# Side-chain changes in a minibinder against the copper chaperone CopZ

The target was the copper chaperone CopZ.

Target sequence: MGQEIINVEGMSCDHCKNAVESALAKLNGVSAAEVDLEKGQVRVDYNEEKVQLSDMKDAIEDQGYDVK

Starting binder sequence: SRLRRVLRPLFRRAREETARIYRRFSDRETRKLLIVFRAYLLREAERRARRAGFSEAEVEEAKGRVHAVIQETIARNRERRRRLR

Predicted complex (target, then binder):
């Protein structure tokens, strides 16, 4: 069980927050995703055996946001 | 509905401009432009709904609807780009 904080640019409102959280939640192995709009961060709890950090970053970028 | 009529021009712009960005720019530039464009359209949805006299709850609904159209269009164009490669 792993936890990661990913820095994300472009999340400006609750609708953006919901899109990022939903995209991550769809990944097999992600158990929780929580966006902090003020910090521009998402905290992800995940199973390291099922999903990689790169897969999570790709999912975020696919929604039209930038991962740093 | 009356809200839908107010928002219809923004739905059209969301679809057309997102597709143009995907056709003209690389993945990184596309994301940068989408960030700015999305923020602009959400502000426009808010402004137009307020000017038309909708409640604050309806203003949030308007923003959600425009956001959904943008995200649907992103998904469609991203899928199209992957198929062409």
């Amino acid at each position: 069980m792993g936890q990661e904080i990913i820095n994300v640019e472009g999340m400006s409102c609750d609708h953006c927050k919901n899109a990022v959280e939903s995209a991550l939640a769809k990944l097999n192995g992600v158990s929780a995703a929580e966006v902090d709009l003020e910090k521009g961060q998402v905290r992800v709890d995940y199973n390291e055996e099922k999903v990689q950090l790169s897969d999570m970053k790709d999912a975020i970028e696919d929604q039209g946001y930038d991962v740093k | 509905s009356r809200l839908r009529r107010v928002l219809r021009p923004l739905f059209r712009r969301a679809r057309e401009e997102t597709a143009r960005i995907y056709r003209r720019f690389s993945d990184r530039e596309t994301r940068k432009l989408l960030i700015v464009f999305r923020a602009y359209l959400l502000r426009e949805a808010e402004r137009r709904a307020r000017r038309a006299g909708f409640s604050e709850a309806e203003v949030e609904e308007a923003k959600g609807r425009v956001h959904a159209v943008i995200q649907e269009t992103i998904a469609r164009n991203r899928e199209r780009r992957r198929r062409l490669r």

All structures and binding effects described here came from computational prediction rather than measurement.

## 1. I35H and K63T

For the binder carrying I35H and K63T, predicted association was strongly disfavored relative to the starting design, which remained the incumbent. Binder Ile35, in helix 2, had rested against target Glu9 and Gly10, while Lys63, in helix 3, had only grazed target His15. The variant could not be placed reliably on CopZ. A polar ring may have suited the target loop less well than a compact aliphatic group, although neither change was tested alone.

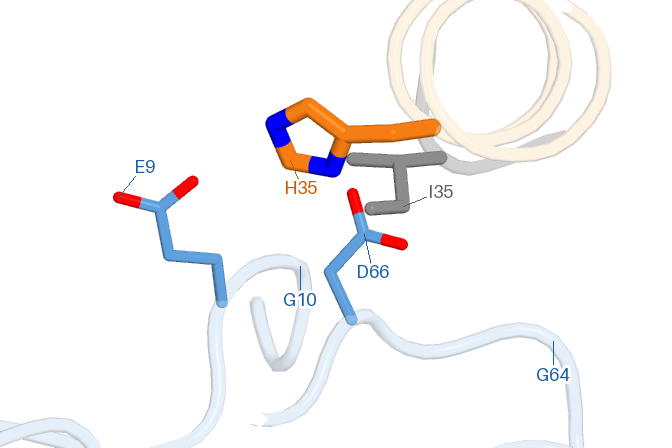
I35H, with the old side chain in gray, the new one in orange and target Glu9, Gly10, Gly64 and Asp66 in blue. Here and below, any dashes link polar atoms that lie close in one sampled model; some don't hold up in repeat predictions, and the text doesn't count them.

## 2. L34V and Q71E

The L34V and Q71E variant was predicted to bind much worse than the incumbent. Binder Leu34 had lightly touched target Gly64, and binder Gln71 had hydrogen-bonded to both the backbone and side chain of target Gln63. No dependable complex emerged. Glutamate lacks glutamine's hydrogen-bond donor and would add negative charge near an acidic stretch of CopZ, which may have contributed to the loss.

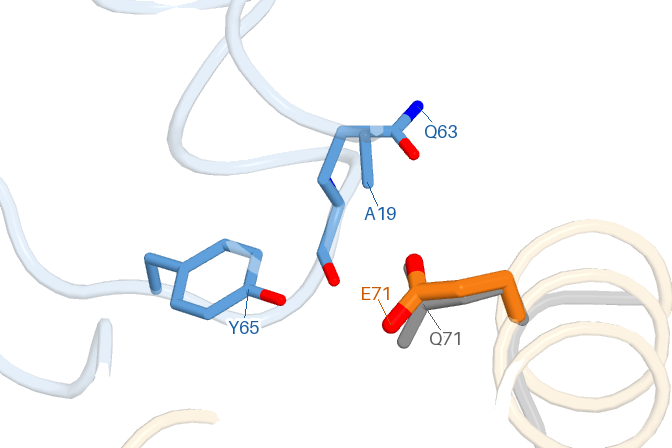
Q71E, overlaid on the incumbent's pose, with target Ala19, Gln63 and Tyr65.

## 3. L34H and I74S

The L34H and I74S changes were expected to leave the binder less able to bind CopZ. Binder Ile74 had packed against target Gln63, while Leu34 had made marginal contact with target Gly64. Both changes replaced aliphatic side chains with polar ones, and serine is also much shorter than isoleucine. Lost packing was a plausible cause, but the variant's binding mode was uncertain.

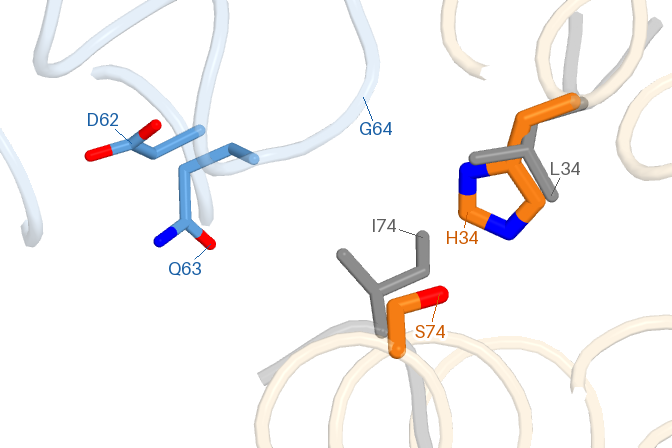
I74S and L34H with target Asp62, Gln63 and Gly64.

## 4. R38H and G64H

Taken as a pair, R38H and G64H were predicted to make binding far less tight than the incumbent's. Binder Arg38 had donated a hydrogen bond to the backbone of target Gly64 and lain against target Tyr65. The binder's own Gly64 had just reached target His15. With no reliable placement for the variant, two explanations remained open: histidine may have been too short at position 38, or too bulky at position 64.

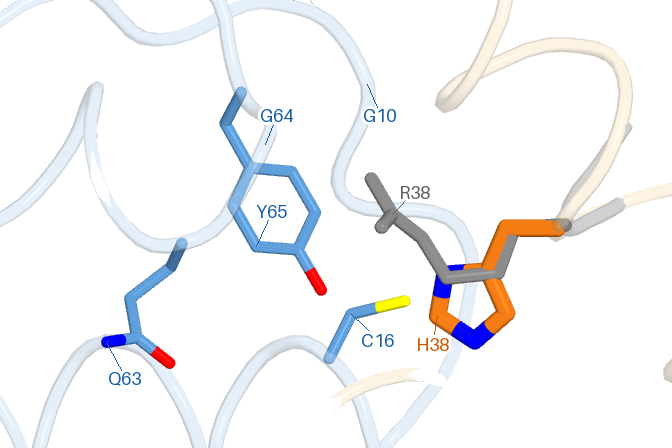
R38H, overlaid on the incumbent's pose, with target residues including Gln63, Gly64 and Tyr65.

## 5. R38W and E60S

Against the incumbent, the R38W and E60S variant showed much weaker computed binding. It had no well-defined position on the target. Tryptophan offers a broad packing surface, but its rigid ring probably could not reproduce the reach of binder Arg38 to the backbone of target Gly64. Binder Glu60 had only brushed target His15, though its replacement could also have mattered.

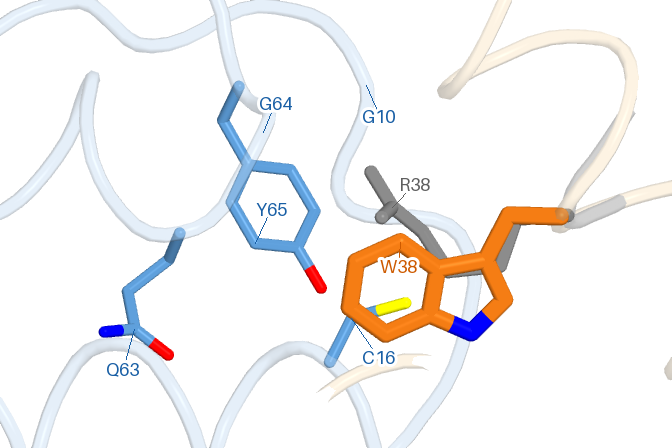
R38W, overlaid on the incumbent's pose, with target residues including Gly10, Gly64 and Tyr65.

## 6. R31V, L34F and E60R

Introducing R31V, L34F and E60R sharply lowered predicted binding. Binder Arg31 had formed salt bridges with target Glu61 and Asp66, which valine cannot make. The other changes added bulk near target Gly64 and reversed a charge near target His15. No trustworthy complex was obtained, and the three effects could not be separated.

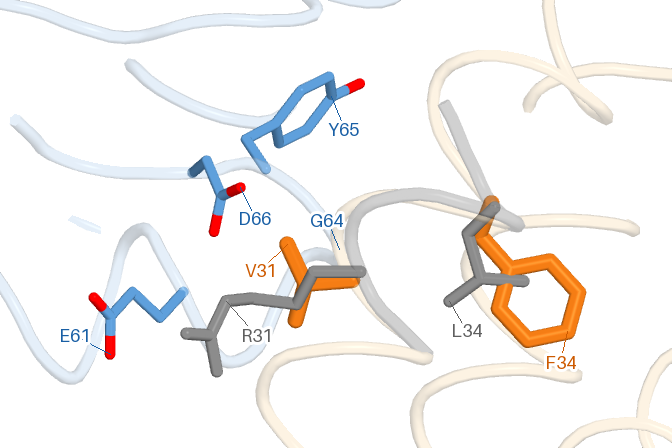
R31V and L34F, overlaid on the incumbent's pose, with target Glu61, Gly64, Tyr65 and Asp66.

## 7. H67F and I74L

For the binder carrying H67F and I74L, modelled association was about on par with the incumbent. Binder Phe67 kept histidine's packing against target His15 and Cys16 and extended it to Ala19, while binder Leu74 still lay against target Gln63. Elsewhere, binder Arg31 gained contact with target Tyr65, but binder Gln71 lost its hydrogen bond to the side chain of target Gln63. These gains and losses may have cancelled. Neither change was kept.

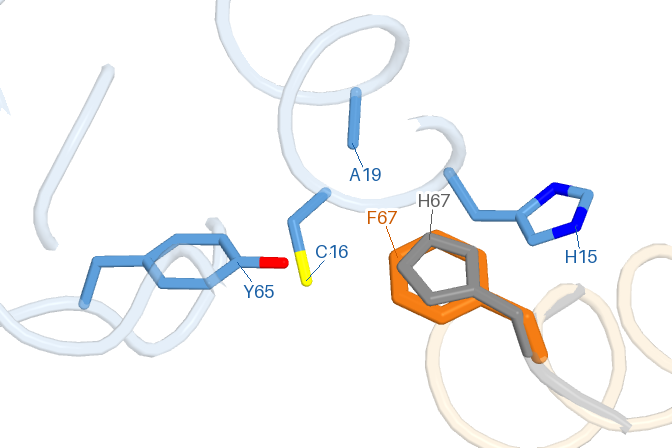
H67F with target His15, Cys16, Ala19 and Tyr65.

## 8. E17Y and I35V

The E17Y and I35V variant was predicted to bind better, and it became the incumbent. Binder Val35 sat against target Glu9 and Gly10 just as isoleucine had, suggesting that a smaller branched side chain sufficed for this loop. Binder position 17, in helix 1, made no persistent target contact before or after. The contacts therefore did not explain the gain.

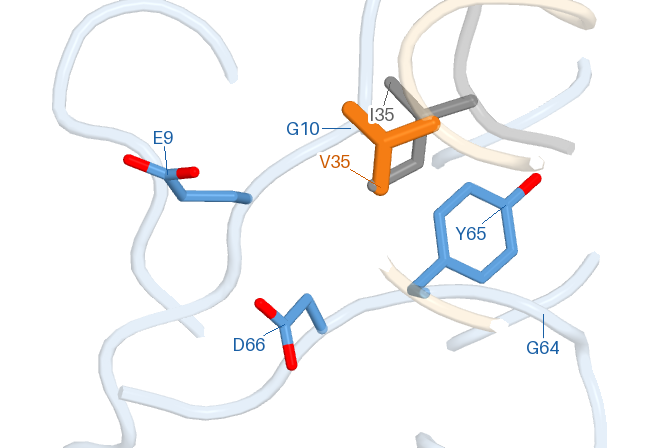
I35V with target Glu9, Gly10, Gly64, Tyr65 and Asp66.

## 9. R31L and R78Y

The R31L and R78Y changes were expected to leave the binder far less able to bind CopZ. Binder Arg31 had paired with target Glu61 and Asp66, and binder Arg78 had both packed against and formed a salt bridge with target Asp62. The variant found no convincing binding mode. Removing both positive charges probably left this acidic patch poorly matched.

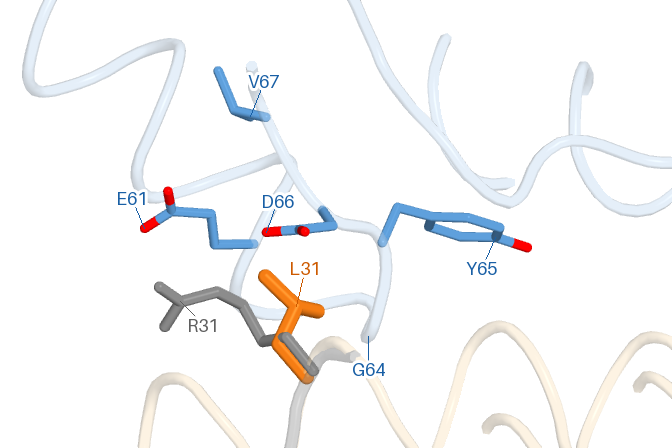
R31L, overlaid on the incumbent's pose, with target residues including Glu61, Tyr65 and Asp66.

## 10. K32H and L42E

Taken together, K32H and L42E were predicted to loosen binding greatly relative to the incumbent. The original contacts were faint: binder Lys32 had skimmed target Asp66, and binder Leu42 had bordered target Ser12, Cys13 and Cys16. Even so, the variant could not be positioned with confidence. Partly burying a carboxylate beside the cysteines may have been costly, as may losing a positive charge near the aspartate.

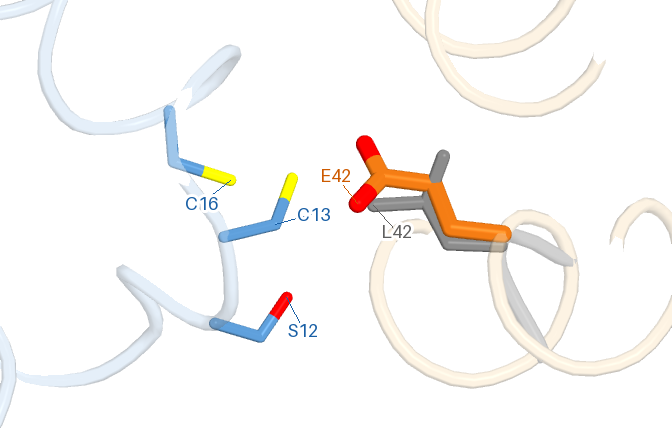
L42E, overlaid on the incumbent's pose, with target Ser12, Cys13 and Cys16.

## 11. R38L and L42Y

Compared with the incumbent, the R38L and L42Y variant had far weaker predicted binding. Its arrangement on CopZ was unresolved. A leucine side chain cannot supply the hydrogen bond that binder Arg38 had made to the backbone of target Gly64, and tyrosine may have crowded target Ser12, Cys13 and Cys16. As with histidine and tryptophan, the result pointed to a need for arginine without isolating it.

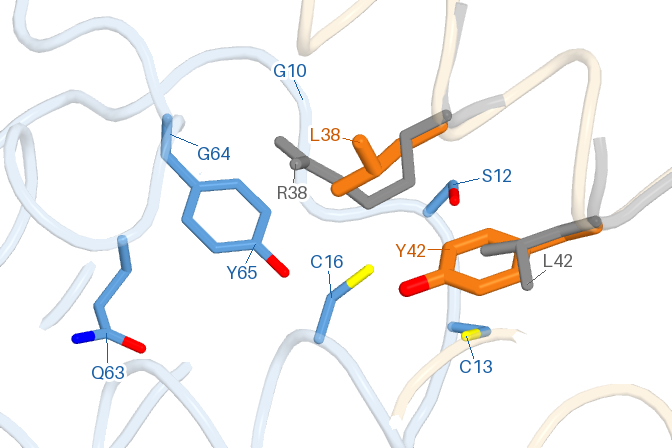
R38L and L42Y, overlaid on the incumbent's pose, with target residues including Ser12, Cys13, Cys16, Gly64 and Tyr65.

## 12. R31T and E60D

Introducing R31T and E60D left predicted binding roughly intact. Binder Thr31 touched target Asp66 but lacked arginine's salt bridges to that residue and Glu61. Binder Glu60 by now made a hydrogen bond from its backbone to target His15, and Asp60 kept this and added one from its side chain. The new bond may have offset the lost salt bridges, so Arg31 appeared replaceable in this setting. The incumbent was retained.

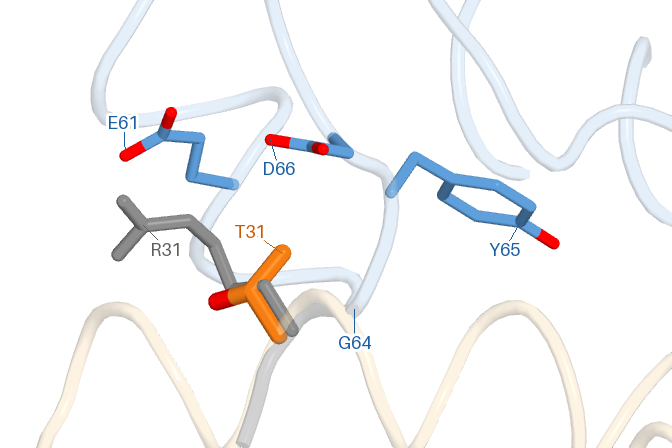
R31T with target Glu61, Gly64, Tyr65 and Asp66.

## 13. R8E, R24L and F25Y

For the binder carrying R8E, R24L and F25Y, predicted association was favored over the incumbent, and all three changes were kept. Binder positions 8 and 24 lay in helix 1 and position 25 in the following loop, none in sustained contact with CopZ before or after. Binder Arg31 did gain packing against target Asp66. The changes may have adjusted how helix 2 was presented, but no direct contact accounted for the result.

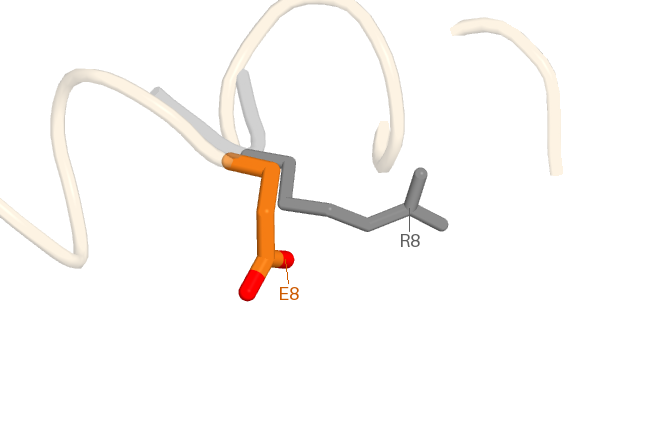
R8E, with no target residue close enough to be drawn.

## 14. I21L and L41I

The I21L and L41I variant was computed to bind better and replaced the incumbent. Neither binder position 21, in helix 1, nor position 41, in helix 2, consistently touched the target in either design. Binder Leu34, however, now settled against target Gly64. Exchanging leucine and isoleucine alters branching at constant size, so subtle repacking within the binder was a possible cause.

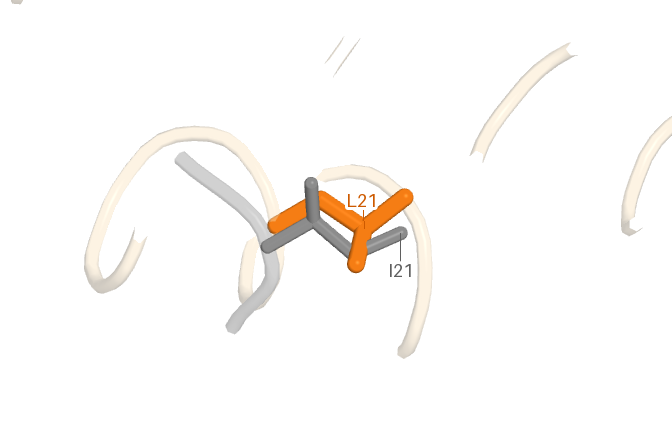
I21L, with no target residue near enough to appear.

## 15. L21I and H67F

The L21I and H67F changes were expected to leave the binder much less able to bind CopZ. In this incumbent, binder His67 hydrogen-bonded to target Tyr65 as well as packing against His15 and Cys16. The variant gave no reliable complex. Phenylalanine had been tolerated in variant 7, when there was no such bond to lose, so its cost may have depended on the background. Reversing the recently adopted change at binder position 21 could also have contributed.

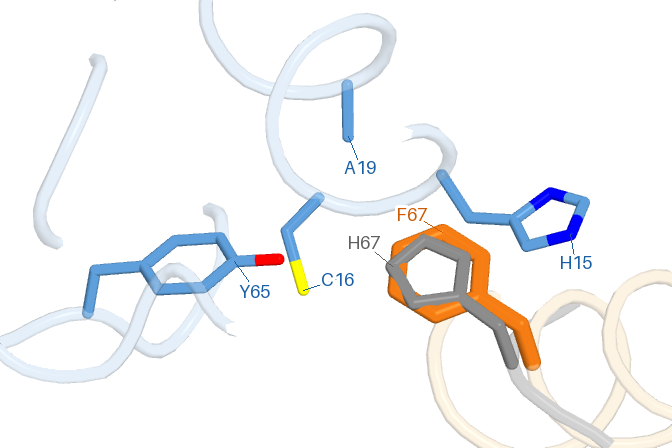
H67F with target His15, Cys16, Ala19 and Tyr65.

## 16. R65L and N77G

Taken together, R65L and N77G were predicted to tighten binding relative to the incumbent, and both were carried forward. The two positions lay in binder helix 3 and had no lasting target contact in either design. Binder Glu60 gained a side-chain hydrogen bond to target His15, perhaps through a small shift of that helix. Which change was responsible remained unclear, and glycine would ordinarily destabilize a helix.

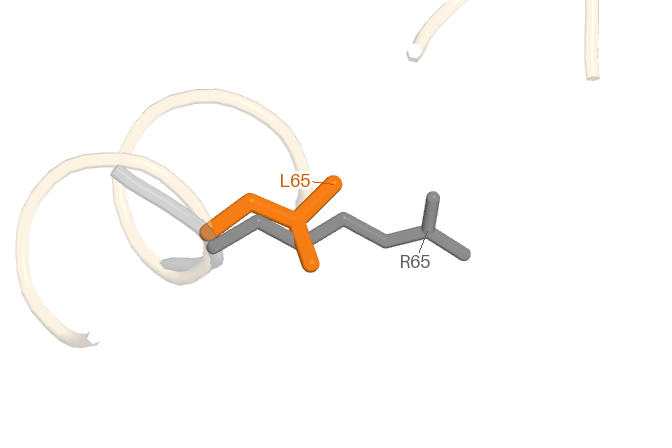
R65L, with no target residue within drawing distance.

## 17. R31Q, H67N and I74L

Against the incumbent, the R31Q, H67N and I74L variant showed far weaker modelled binding. No credible bound arrangement was found. Glutamine lacked the charge with which binder Arg31 had engaged target Glu61 and Asp66, and asparagine lacked the ring that binder His67 had laid against target His15 and Cys16. Because I74L had been tolerated in variant 7, the other two changes were the likelier causes.

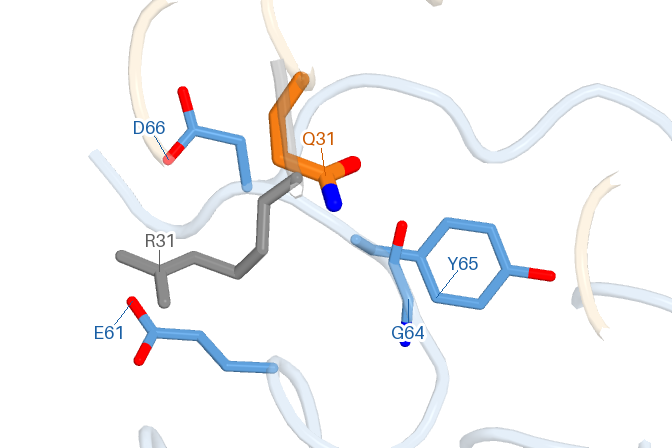
R31Q with target Glu61, Gly64, Tyr65 and Asp66.

## Final design and what the predictions favor

Variant 16 was the best design, with predicted binding far better than that of the start. It carried R8E, E17Y, I21L, R24L, F25Y, I35V, L41I, R65L and N77G.

Final binder sequence: SRLRRVLEPLFRRAREYTARLYRLYSDRETRKLLVVFRAYILREAERRARRAGFSEAEVEEAKGLVHAVIQETIARGRERRRRLR

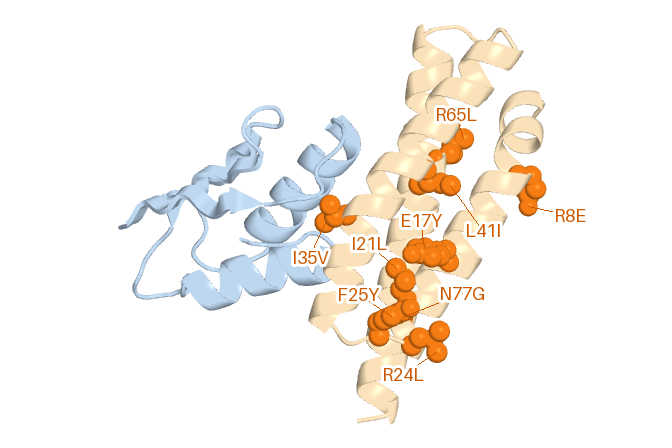
The final complex, with CopZ in pale blue, the binder in pale orange and side chains that differ from the start as orange spheres.

The predictions favored positive charge opposite the acidic patch of CopZ: binder Arg31 against target Glu61 and Asp66, Lys32 against target Asp66, and Arg78 against target Asp62. They also favored well-placed hydrogen-bonding groups. Binder Arg38 reached the backbone of target Gln63 and Gly64, Gln71 engaged target Gln63, and His67 combined ring packing on target His15 and Cys16 with a bond to target Tyr65. Target His15 was also held by binder Glu60, despite the nearby like charge of target Asp14, and by the backbone of binder Gly64. Aliphatic side chains of modest size suited binder positions 34, 35 and 74.

Every predicted gain preserved this interface chemistry, and all retained changes except I35V lay outside the contact surface. With the caveat that no change was tested alone, the predictions argued against replacing binder Arg38, removing Arg31 and Arg78 together, placing acids at binder positions 42 or 71, and putting polar or bulky groups at the aliphatic packing sites.